The surface this binder covers on isopentenyl-diphosphate delta-isomerase from Pelagicoccus has two parts: an arginine-rich helical stretch near the end of the chain, and a neighboring patch with histidine, tyrosine and nonpolar side chains. The binder is a 63-residue minibinder with two helices. Every structure and outcome here is computed, and none rests on a binding measurement.

The target sequence: MVSLTDFEQDVEHVVLLDDDYEQIGTLSKDIAHTGETPLHLAFSLFLFDSRGRLLVQQRARSKMTWAGVWSNSCCGHPMLGEEIEDAVYRRTRYELGVELDAVECVLPHFRYRAFWNGIWENELCPVWVGFLEETPAHFEKSEVEAVDWVDWQAFAAASENPEGSEFAHFSPWSMMETRELLRSRRFRLLFEEFQSRSEQSTNSGQKGVGNVI

The starting binder: MSDYILDETLRRFLLLADAITERVARKYGSFSRRVADLDREFDYAQSAEEVEAVLEKHRDLVA

Computed backbone of the complex, before any changes:
């Protein structure tokens, strides 16, 4: 005998929020995304390498929303009772096949709405930053169509006018989040600290002529 | 922008702002809208004067 409670526990849910961002319930992920999507909890992740590049992903063409669209490194929805940081590690492992050493929340209160093909996204979406040196090799094909690295300074410059840039095909939230990251003290300190440590390592290894490209 | 990161006065004010935000978040909840606004405004402050302005704007919350 299968109870409705047991069946519902096996279905992925999003955590619903009120206007004060208090958790007020859950709704199945498949039902939540409509023409009147309720406010729910999410996260967004930006992964950088030591060369000042941002890891970006193309969403799988099978995704229900924003299929085939390029976006930041990873996004996802925390489960009920899951700490947001744990959801970041869980989804990064699932989608990109990588284990991150550490992640930092730099925009804990980022909030957005976006519209695509009759469906709204409506999220409190804390933005996290992490560091990754190697390109993901074994990403989940049902979630990720492709990955790439983009130059962060170029991506950041484009965020002020995405439609007129080489990144016009990127998700609106990735551009909104980038603009907010550029204003964030937490992000600036974290990013500069990482690039400073990487420059020290790179300088010691960059004396050979054959290191170009 | 990198030059303001080296400003020791601003750095000390931002450490204080972080402590105040944490205290207020424990009292009112980390995701409450008023706490969210406070945290964001401190994070975007570019000078000690701007941090002080955020404190004044929200004095009923941070008191």
């Amino acid at each position: 005998m299968v109870s409705l409670t047991d069946f519902e526990q096996d279905v992925e849910h999003v955590v619903l929020l009120d206007d004060d961002y208090e958790q007020i319930g859950t709704l199945s992920k498949d039902i939540a995304h409509t023409g009147e999507t309720p406010l729910h909890l999410a996260f967004s992740l930006f992964l950088f390498d030591s060369r000042g590049r941002l890891l970006v992903q193309q969403r799988a063409r099978s995704k229900m929303t924003w299929a085939g669209v390029w976006s930041n490194s990873c996004c996802g929805h925390p489960m009920l009772g899951e700490e947001i940081e744990d959801a970041v590690y869980r989804r990064t492992r699932y989608e990109l096949g990588v284990e991150l050493d550490a992640v930092e929340c730099v925009l804990p209160h980022f909030r957005y709405r976006a519209f695509w093909n009759g469906i709204w996204e409506n999220e409190l979406c804390p933005v996290w930053v992490g560091f990754l040196e190697e390109t993901p090799a074994h990403f989940e094909k049902s979630e990720v169509e492709a990955v790439d690295w983009v130059d962060w300074q170029a991506f950041a410059a484009a965020s002020e006018n995405p439609e007129g840039s080489e990144f016009a095909h990127f998700s609106p939230w990735s551009m909104m989040e980038t603009r907010e990251l550029l204003r964030s003290r937490r992000f600036r300190l974290l990013f500069e600290e990482f690039q400073s440590r990487s420059e020290q390592s790179t300088n010691s290894g960059q004396k050979g002529v054959g290191n170009v490209i | 922008m990198s030059d303001y990161i080296l400003d020791e006065t601003l750095r000390r004010f931002l450490l204080l702002a972080d402590a105040i935000t944490e205290r207020v978040a424990r009292k009112y909840g980390s995701f409450s809208r008023r706490v969210a606004d406070l945290d964001r405004e401190f994070d975007y402050a570019q000078s000690a004067e701007e941090v002080e302005a955020v404190l004044e704007k929200h004095r009923d919350l941070v008191a």

Each step edits the best design so far, called the baseline, and is compared with it.

What does S2V+D18N+S32A do to the predicted interaction? The binder's S2, in the N-terminal tail, and D18, in the first helix, have no steady contacts, while its loop residue S32 grazes target D20. The interaction loosens in the model, and the edits are dropped. No reliable pose emerges, so the contacts offer no explanation, and no single edit can be blamed.

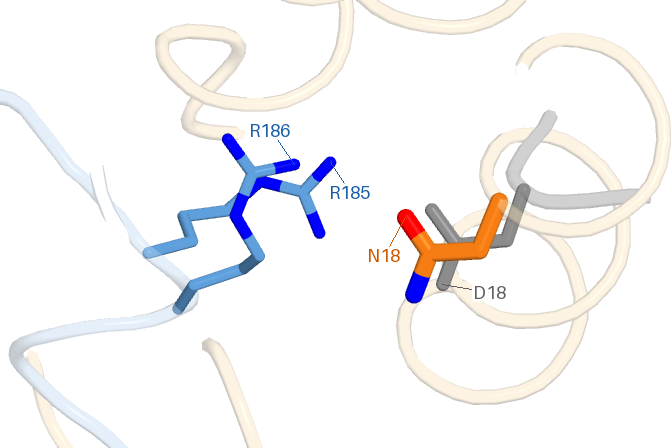
D18N near target R185 and R186, with the old side chain in gray, the new one in orange and target residues in blue. In every panel, a dashed line is a polar contact in that particular model; a bond that most other predictions lack is treated as absent in the text.

Does R33M make the binder stickier in the model? Binder R33, in the second helix, only brushes target D19 and D20. No, it is predicted to be about equally sticky, so R33 stays. Methionine grazes target Y21 instead. The arginine's positive charge apparently earns little from those aspartates in this pose.

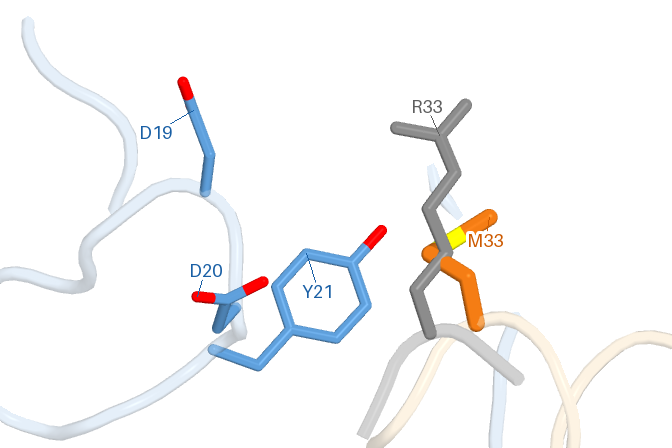
R33M with target D19, D20 and Y21.

Would you keep M1D or drop it? The binder's first residue has no steady contact with the target. Either would do, as predicted binding doesn't shift, and the baseline retains M1. The aspartate finds no partner either, which probably explains the indifference.

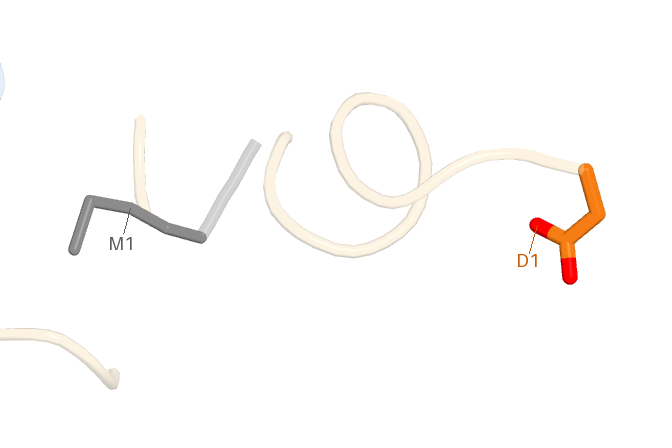
M1D, with the old binder laid onto the new pose and no target residue close enough to draw.

Is predicted binding stronger or weaker with S32T? Binder S32 lies at the edge of the interface, just reaching target D20. Neither: it is about equal, and S32 stays. Threonine keeps the hydroxyl and the same glancing contact. Elsewhere, binder D18 gains a salt bridge to target R186, with no evident benefit.

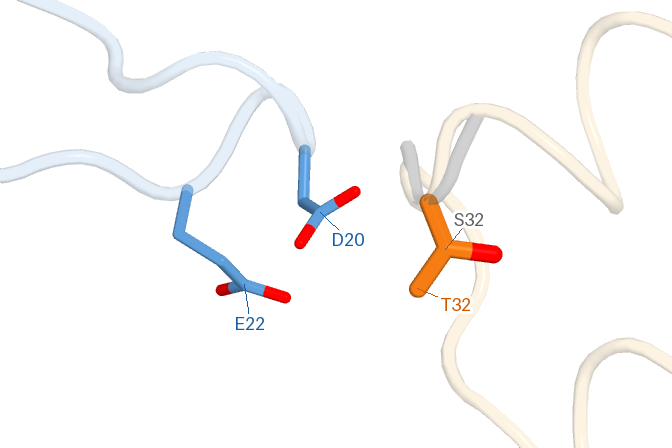
S32T with target D20 and E22.

Would you agree that Q46D makes a better binder? Q46, in the binder's loop after the second helix, lightly touches target R183 and R188. The prediction agrees, and Q46D joins the baseline. D46 forms a salt bridge with target R183, and the pose shifts. Binder L6, L15 and T21 now engage target E192, L189 and R185, respectively, while binder D43 loses some hydrogen bonds. A negative charge seems to suit this arginine-rich edge, though the new pose may share the credit.

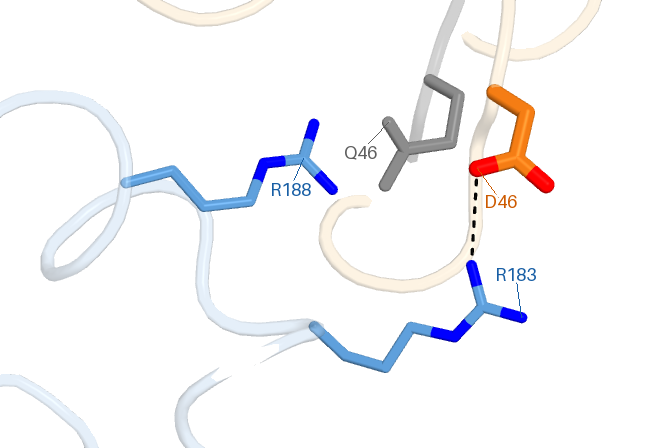
Q46D with target R183 and R188.

How does S30Q change the modelled interaction? Binder S30, in the loop between the helices, hydrogen-bonds to target H109 through its backbone. The predicted interaction holds, and the baseline is unchanged. Glutamine makes the same bond, as one might expect when the contact doesn't use the side chain.

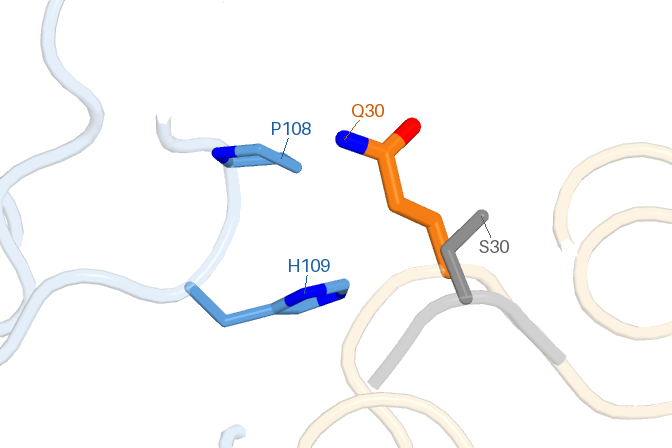
S30Q with target P108 and H109.

Is the binder predicted to be stickier with L14D+F31T? Its L14, in the first helix, lies against target R185, and its loop residue F31 rests on target Y21, H109 and L124. No, it comes out far less sticky, and both edits are discarded. The model cannot settle on a pose. Trading two large nonpolar side chains for small polar ones probably sacrifices packing, although their separate costs are unknown.

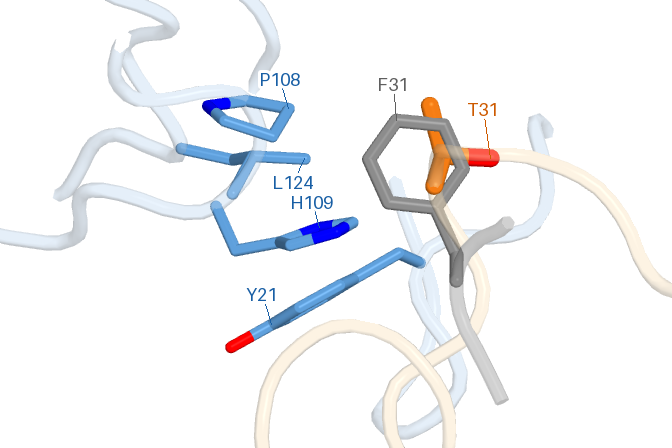
F31T with target Y21, P108, H109 and L124.

Is T21I+D39E+Y44L one to keep or to drop? Binder T21, in the first helix, hydrogen-bonds to target R185. In the second helix, D39 bonds to target H109 and forms salt bridges with R185 and R186, while Y44 hydrogen-bonds to target E180 and leans on R183. Drop it, because predicted binding suffers badly. There is no dependable pose to inspect. Two hydroxyls disappear and a carboxylate gets a longer tether, and any of these could upset the polar network.

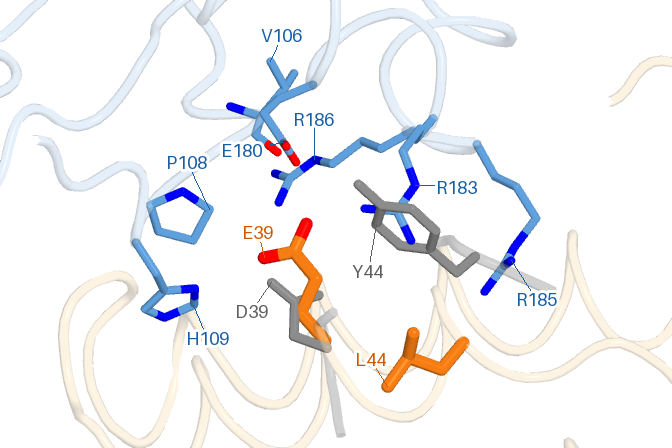
D39E and Y44L with target residues including H109, E180, R183, R185 and R186.

Which word fits predicted binding after Y4Q+D43E, stronger or weaker? Y4, in the binder's tail, nestles against target W152, L182 and F191. Its D43, in the second helix, touches target R183 and S184 and holds R185 by both backbone and side chain. Much weaker, so neither edit stays. The binder's placement becomes uncertain. Losing the ring from a nonpolar patch could be responsible, as could lengthening a closely fitted acid.

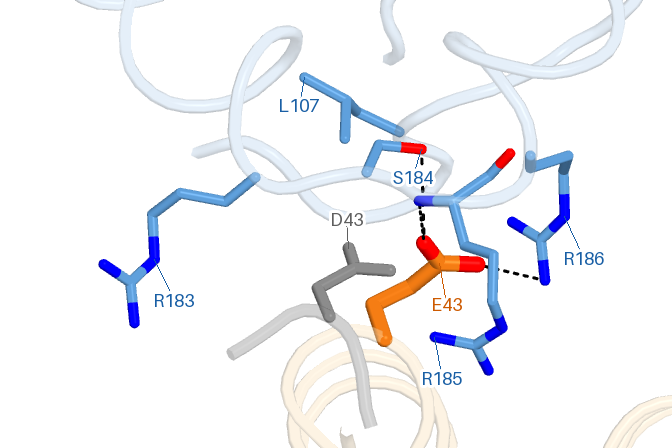
D43E with target L107 and R183 through R186.

Does the claim that A25K improves the binder hold up? A25, in the binder's first helix, makes no lasting contact with the target. No, it is predicted to bind far worse, and A25 remains. No convincing pose is found, and lost contacts cannot explain that. A long, positive lysine may crowd the binder's own fold or be repelled by target R186.

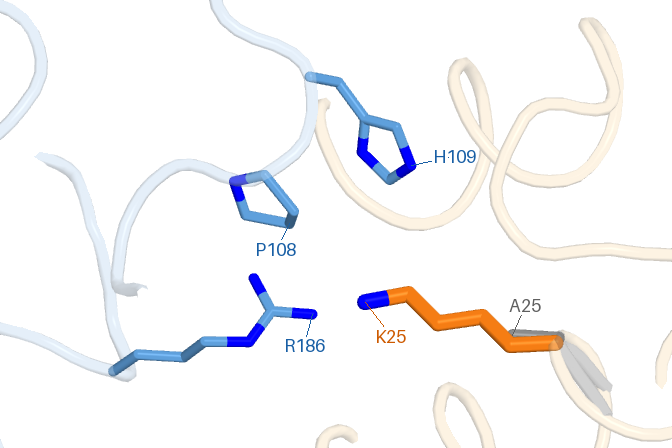
A25K laid onto the earlier design's pose, with target P108, H109 and R186.

What does D18N alone do to the predicted interaction? In the current baseline, binder D18 lies against target R185 and forms a salt bridge with it. The interaction tightens in the model, and D18N is carried forward. Asparagine replaces the salt bridge with a hydrogen bond. Binder D39 and D43 already pair with that arginine, so a neutral partner may suit it better than another acid. The same edit appeared in the first step, but with two companions and on a different baseline.

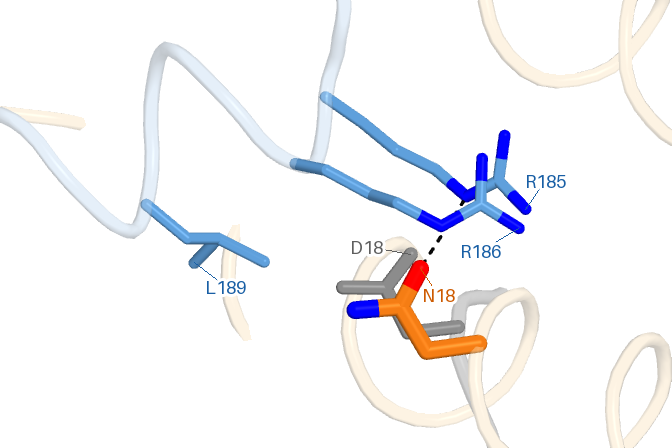
D18N with target R185, R186 and L189.

Does S2I make for a stickier binder in the prediction? S2, in the binder's tail, still has no regular partner. No, the variant is predicted to be far less sticky and is set aside. Isoleucine finds no partner either, and the pose shifts. Binder L6 loses its hold on target R188, L189 and E192, while binder D43 gains contacts with target S184 and R186. The contacts don't reveal why this edit moves the binder.

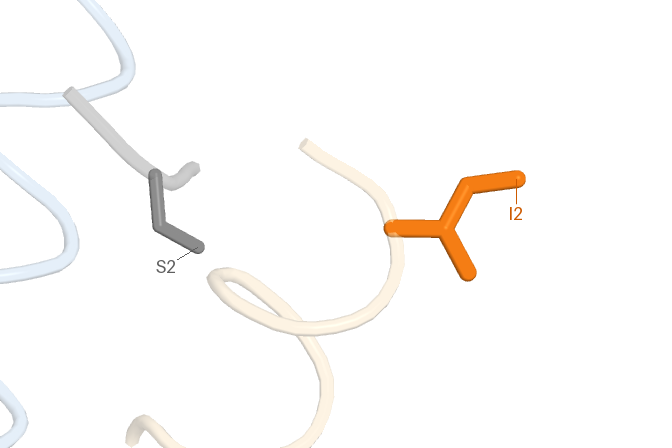
S2I, with the old binder laid onto the new pose and no target residue near enough to show.

Would you keep or drop S2I+L10Y+F31Y? Binder S2 is free of the target, L10 in the first helix skims target R188, and F31 sits on target Y21, H109 and L124. Keep it: predicted binding improves, and all three enter the baseline. I2 now rests against target Q153, Y10 hydrogen-bonds to target R188, and Y31 preserves the old ring's contacts. Binder Y4 also gains a hydrogen bond to target W152. Since S2I fared poorly alone, its value seems to depend on its companions, and no one edit can take the credit.

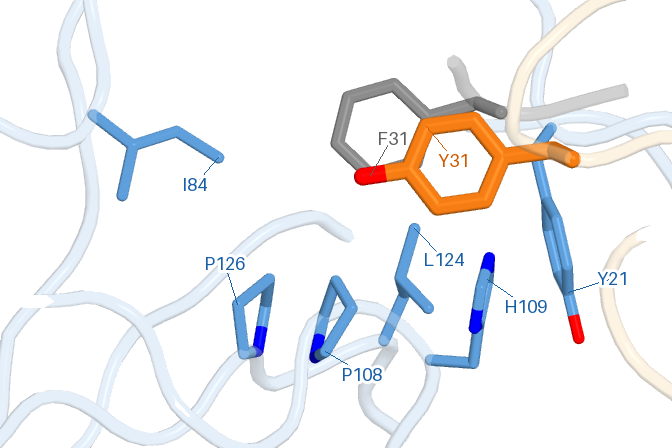
F31Y with target Y21, I84, P108, H109, L124 and P126.

Does I2S+Y10L+D39E give stronger or weaker predicted binding? Binder I2 touches target Q153, Y10 bonds to target R188, and D39 links target H109, R185 and R186. Far weaker, and the baseline stands. S2 hardly reaches Q153, and L10 has no steady contact. E39 keeps both salt bridges but loses H109 and the backbone hydrogen bond to R185. The charge survives without the fit, which may matter, though the two reversions could also account for the loss.

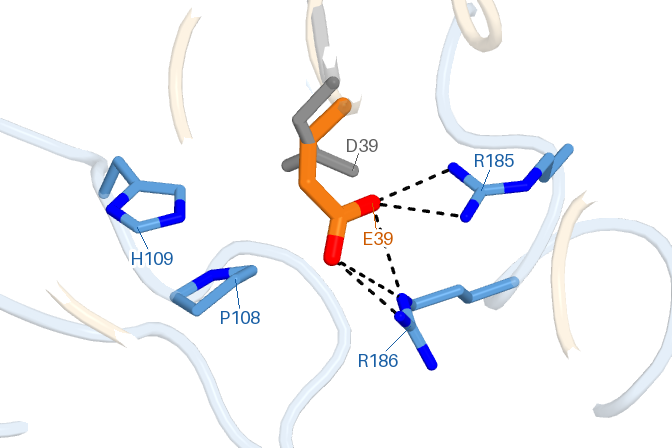
D39E with target P108, H109, R185 and R186.

Do you agree that S30P+A36I binds better? Binder S30 has its backbone bond to target H109, and A36, in the second helix, sits against the same histidine. In the prediction it does, and both edits are adopted. P30 has no steady contact, but I36 spreads across target Y21, P108 and H109, while binder Y31 leaves Y21, H109 and L124. Binder D3, Y4 and I5 all gain contacts with target Q195. Isoleucine plausibly fills the patch better than alanine, and proline may stiffen the loop, but their effects aren't separated.

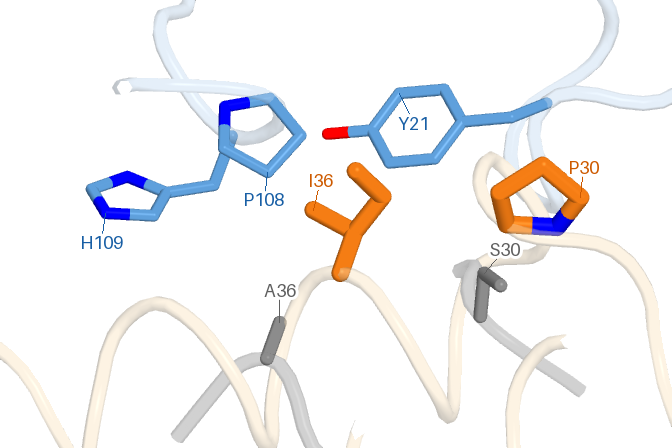
A36I and S30P with target Y21, P108 and H109.

What happens to the modelled interaction with Y4I? Binder Y4 hydrogen-bonds to target W152, lies against F187, F191 and E192, and reaches Q195 through its backbone. The predicted interaction loosens, so Y4 stays. Isoleucine retains only the E192 contact, and neighboring tail residues lose bonds to target Q153 and Q195. Together with the earlier variant containing Y4Q, this suggests that the site needs tyrosine's broad ring and perhaps its hydroxyl.

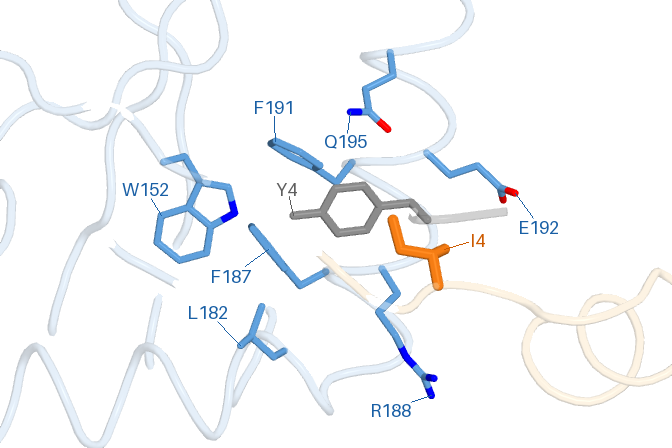
Y4I with target residues including W152, F187, F191, E192 and Q195.

Is N18D+I36A stickier in the model? Binder N18 hydrogen-bonds to target R185, and I36 covers target Y21, P108 and H109. No, it is predicted to be much less sticky and is rejected. D18 restores the salt bridge, A36 reaches only H109, and several tail contacts fade. Both reversions may contribute, and the result fits the earlier preference for asparagine at binder position 18.

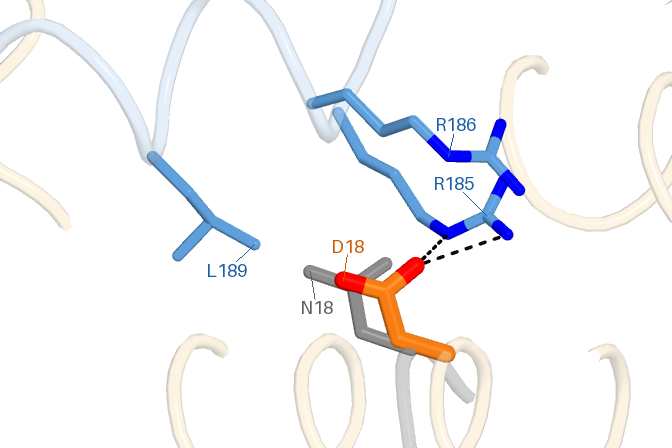
N18D with target R185, R186 and L189.

Should D39L be kept or dropped? Binder D39 lies against target P108 and H109, bonds to R185 through its backbone, and forms salt bridges with R185 and R186. Drop it, as predicted binding falls sharply. The model gives no trustworthy pose. Leucine branches much like aspartate but cannot pair with arginine, so the lost charge is a likely cause. The glutamate variants also fared badly, hinting that length matters too, though both carried other edits.

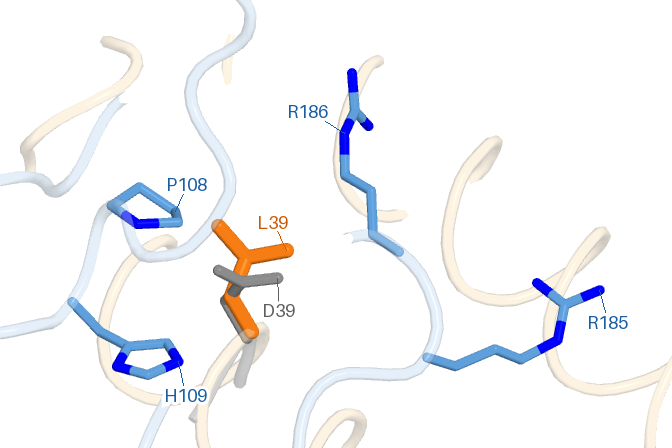
D39L with target P108, H109, R185 and R186.

The best design overall is the baseline that emerged from S30P+A36I. It carries S2I+L10Y+D18N+S30P+F31Y+A36I+Q46D, has a confidently modelled interface, and is predicted to bind far better than the start.

Its sequence: MIDYILDETYRRFLLLANAITERVARKYGPYSRRVIDLDREFDYADSAEEVEAVLEKHRDLVA

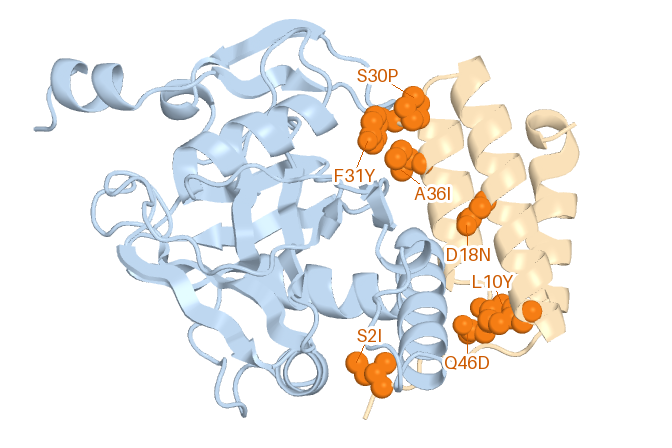
The whole final complex, with the target in pale blue, the binder in pale orange and side chains that differ from the start as orange spheres.

For this target, the predictions favor a carefully fitted polar network around the arginines. Short acids at binder positions 39 and 43 meet target R185, with D39 also reaching R186, and an aspartate at binder position 46 pairs with target R183. Neutral partners complete the network: binder N18 and T21 for target R185, binder Y10 for target R188, and binder Y44 for target E180.

On either side, the predictions favor broad packing. Binder Y4 anchors the tail against target W152, F187 and F191, while binder L6 and L15 cover target L189. At the other patch, the favored design has a ring at binder position 31, over target I84, P108 and P126, and an isoleucine at 36, over target Y21, P108 and H109. Support for positions 10, 21, 31, 36, 43 and 44 comes only from combined edits.

The predictions argue against removing the charge at binder position 39, replacing the ring at 4, placing lysine at 25, or adding isoleucine at 2 on its own. Longer acids at 39 and 43 and polar replacements at 14 and 31 are also suspect. Nor is every available salt bridge worth making: at binder position 18, the model prefers a neutral hydrogen bond.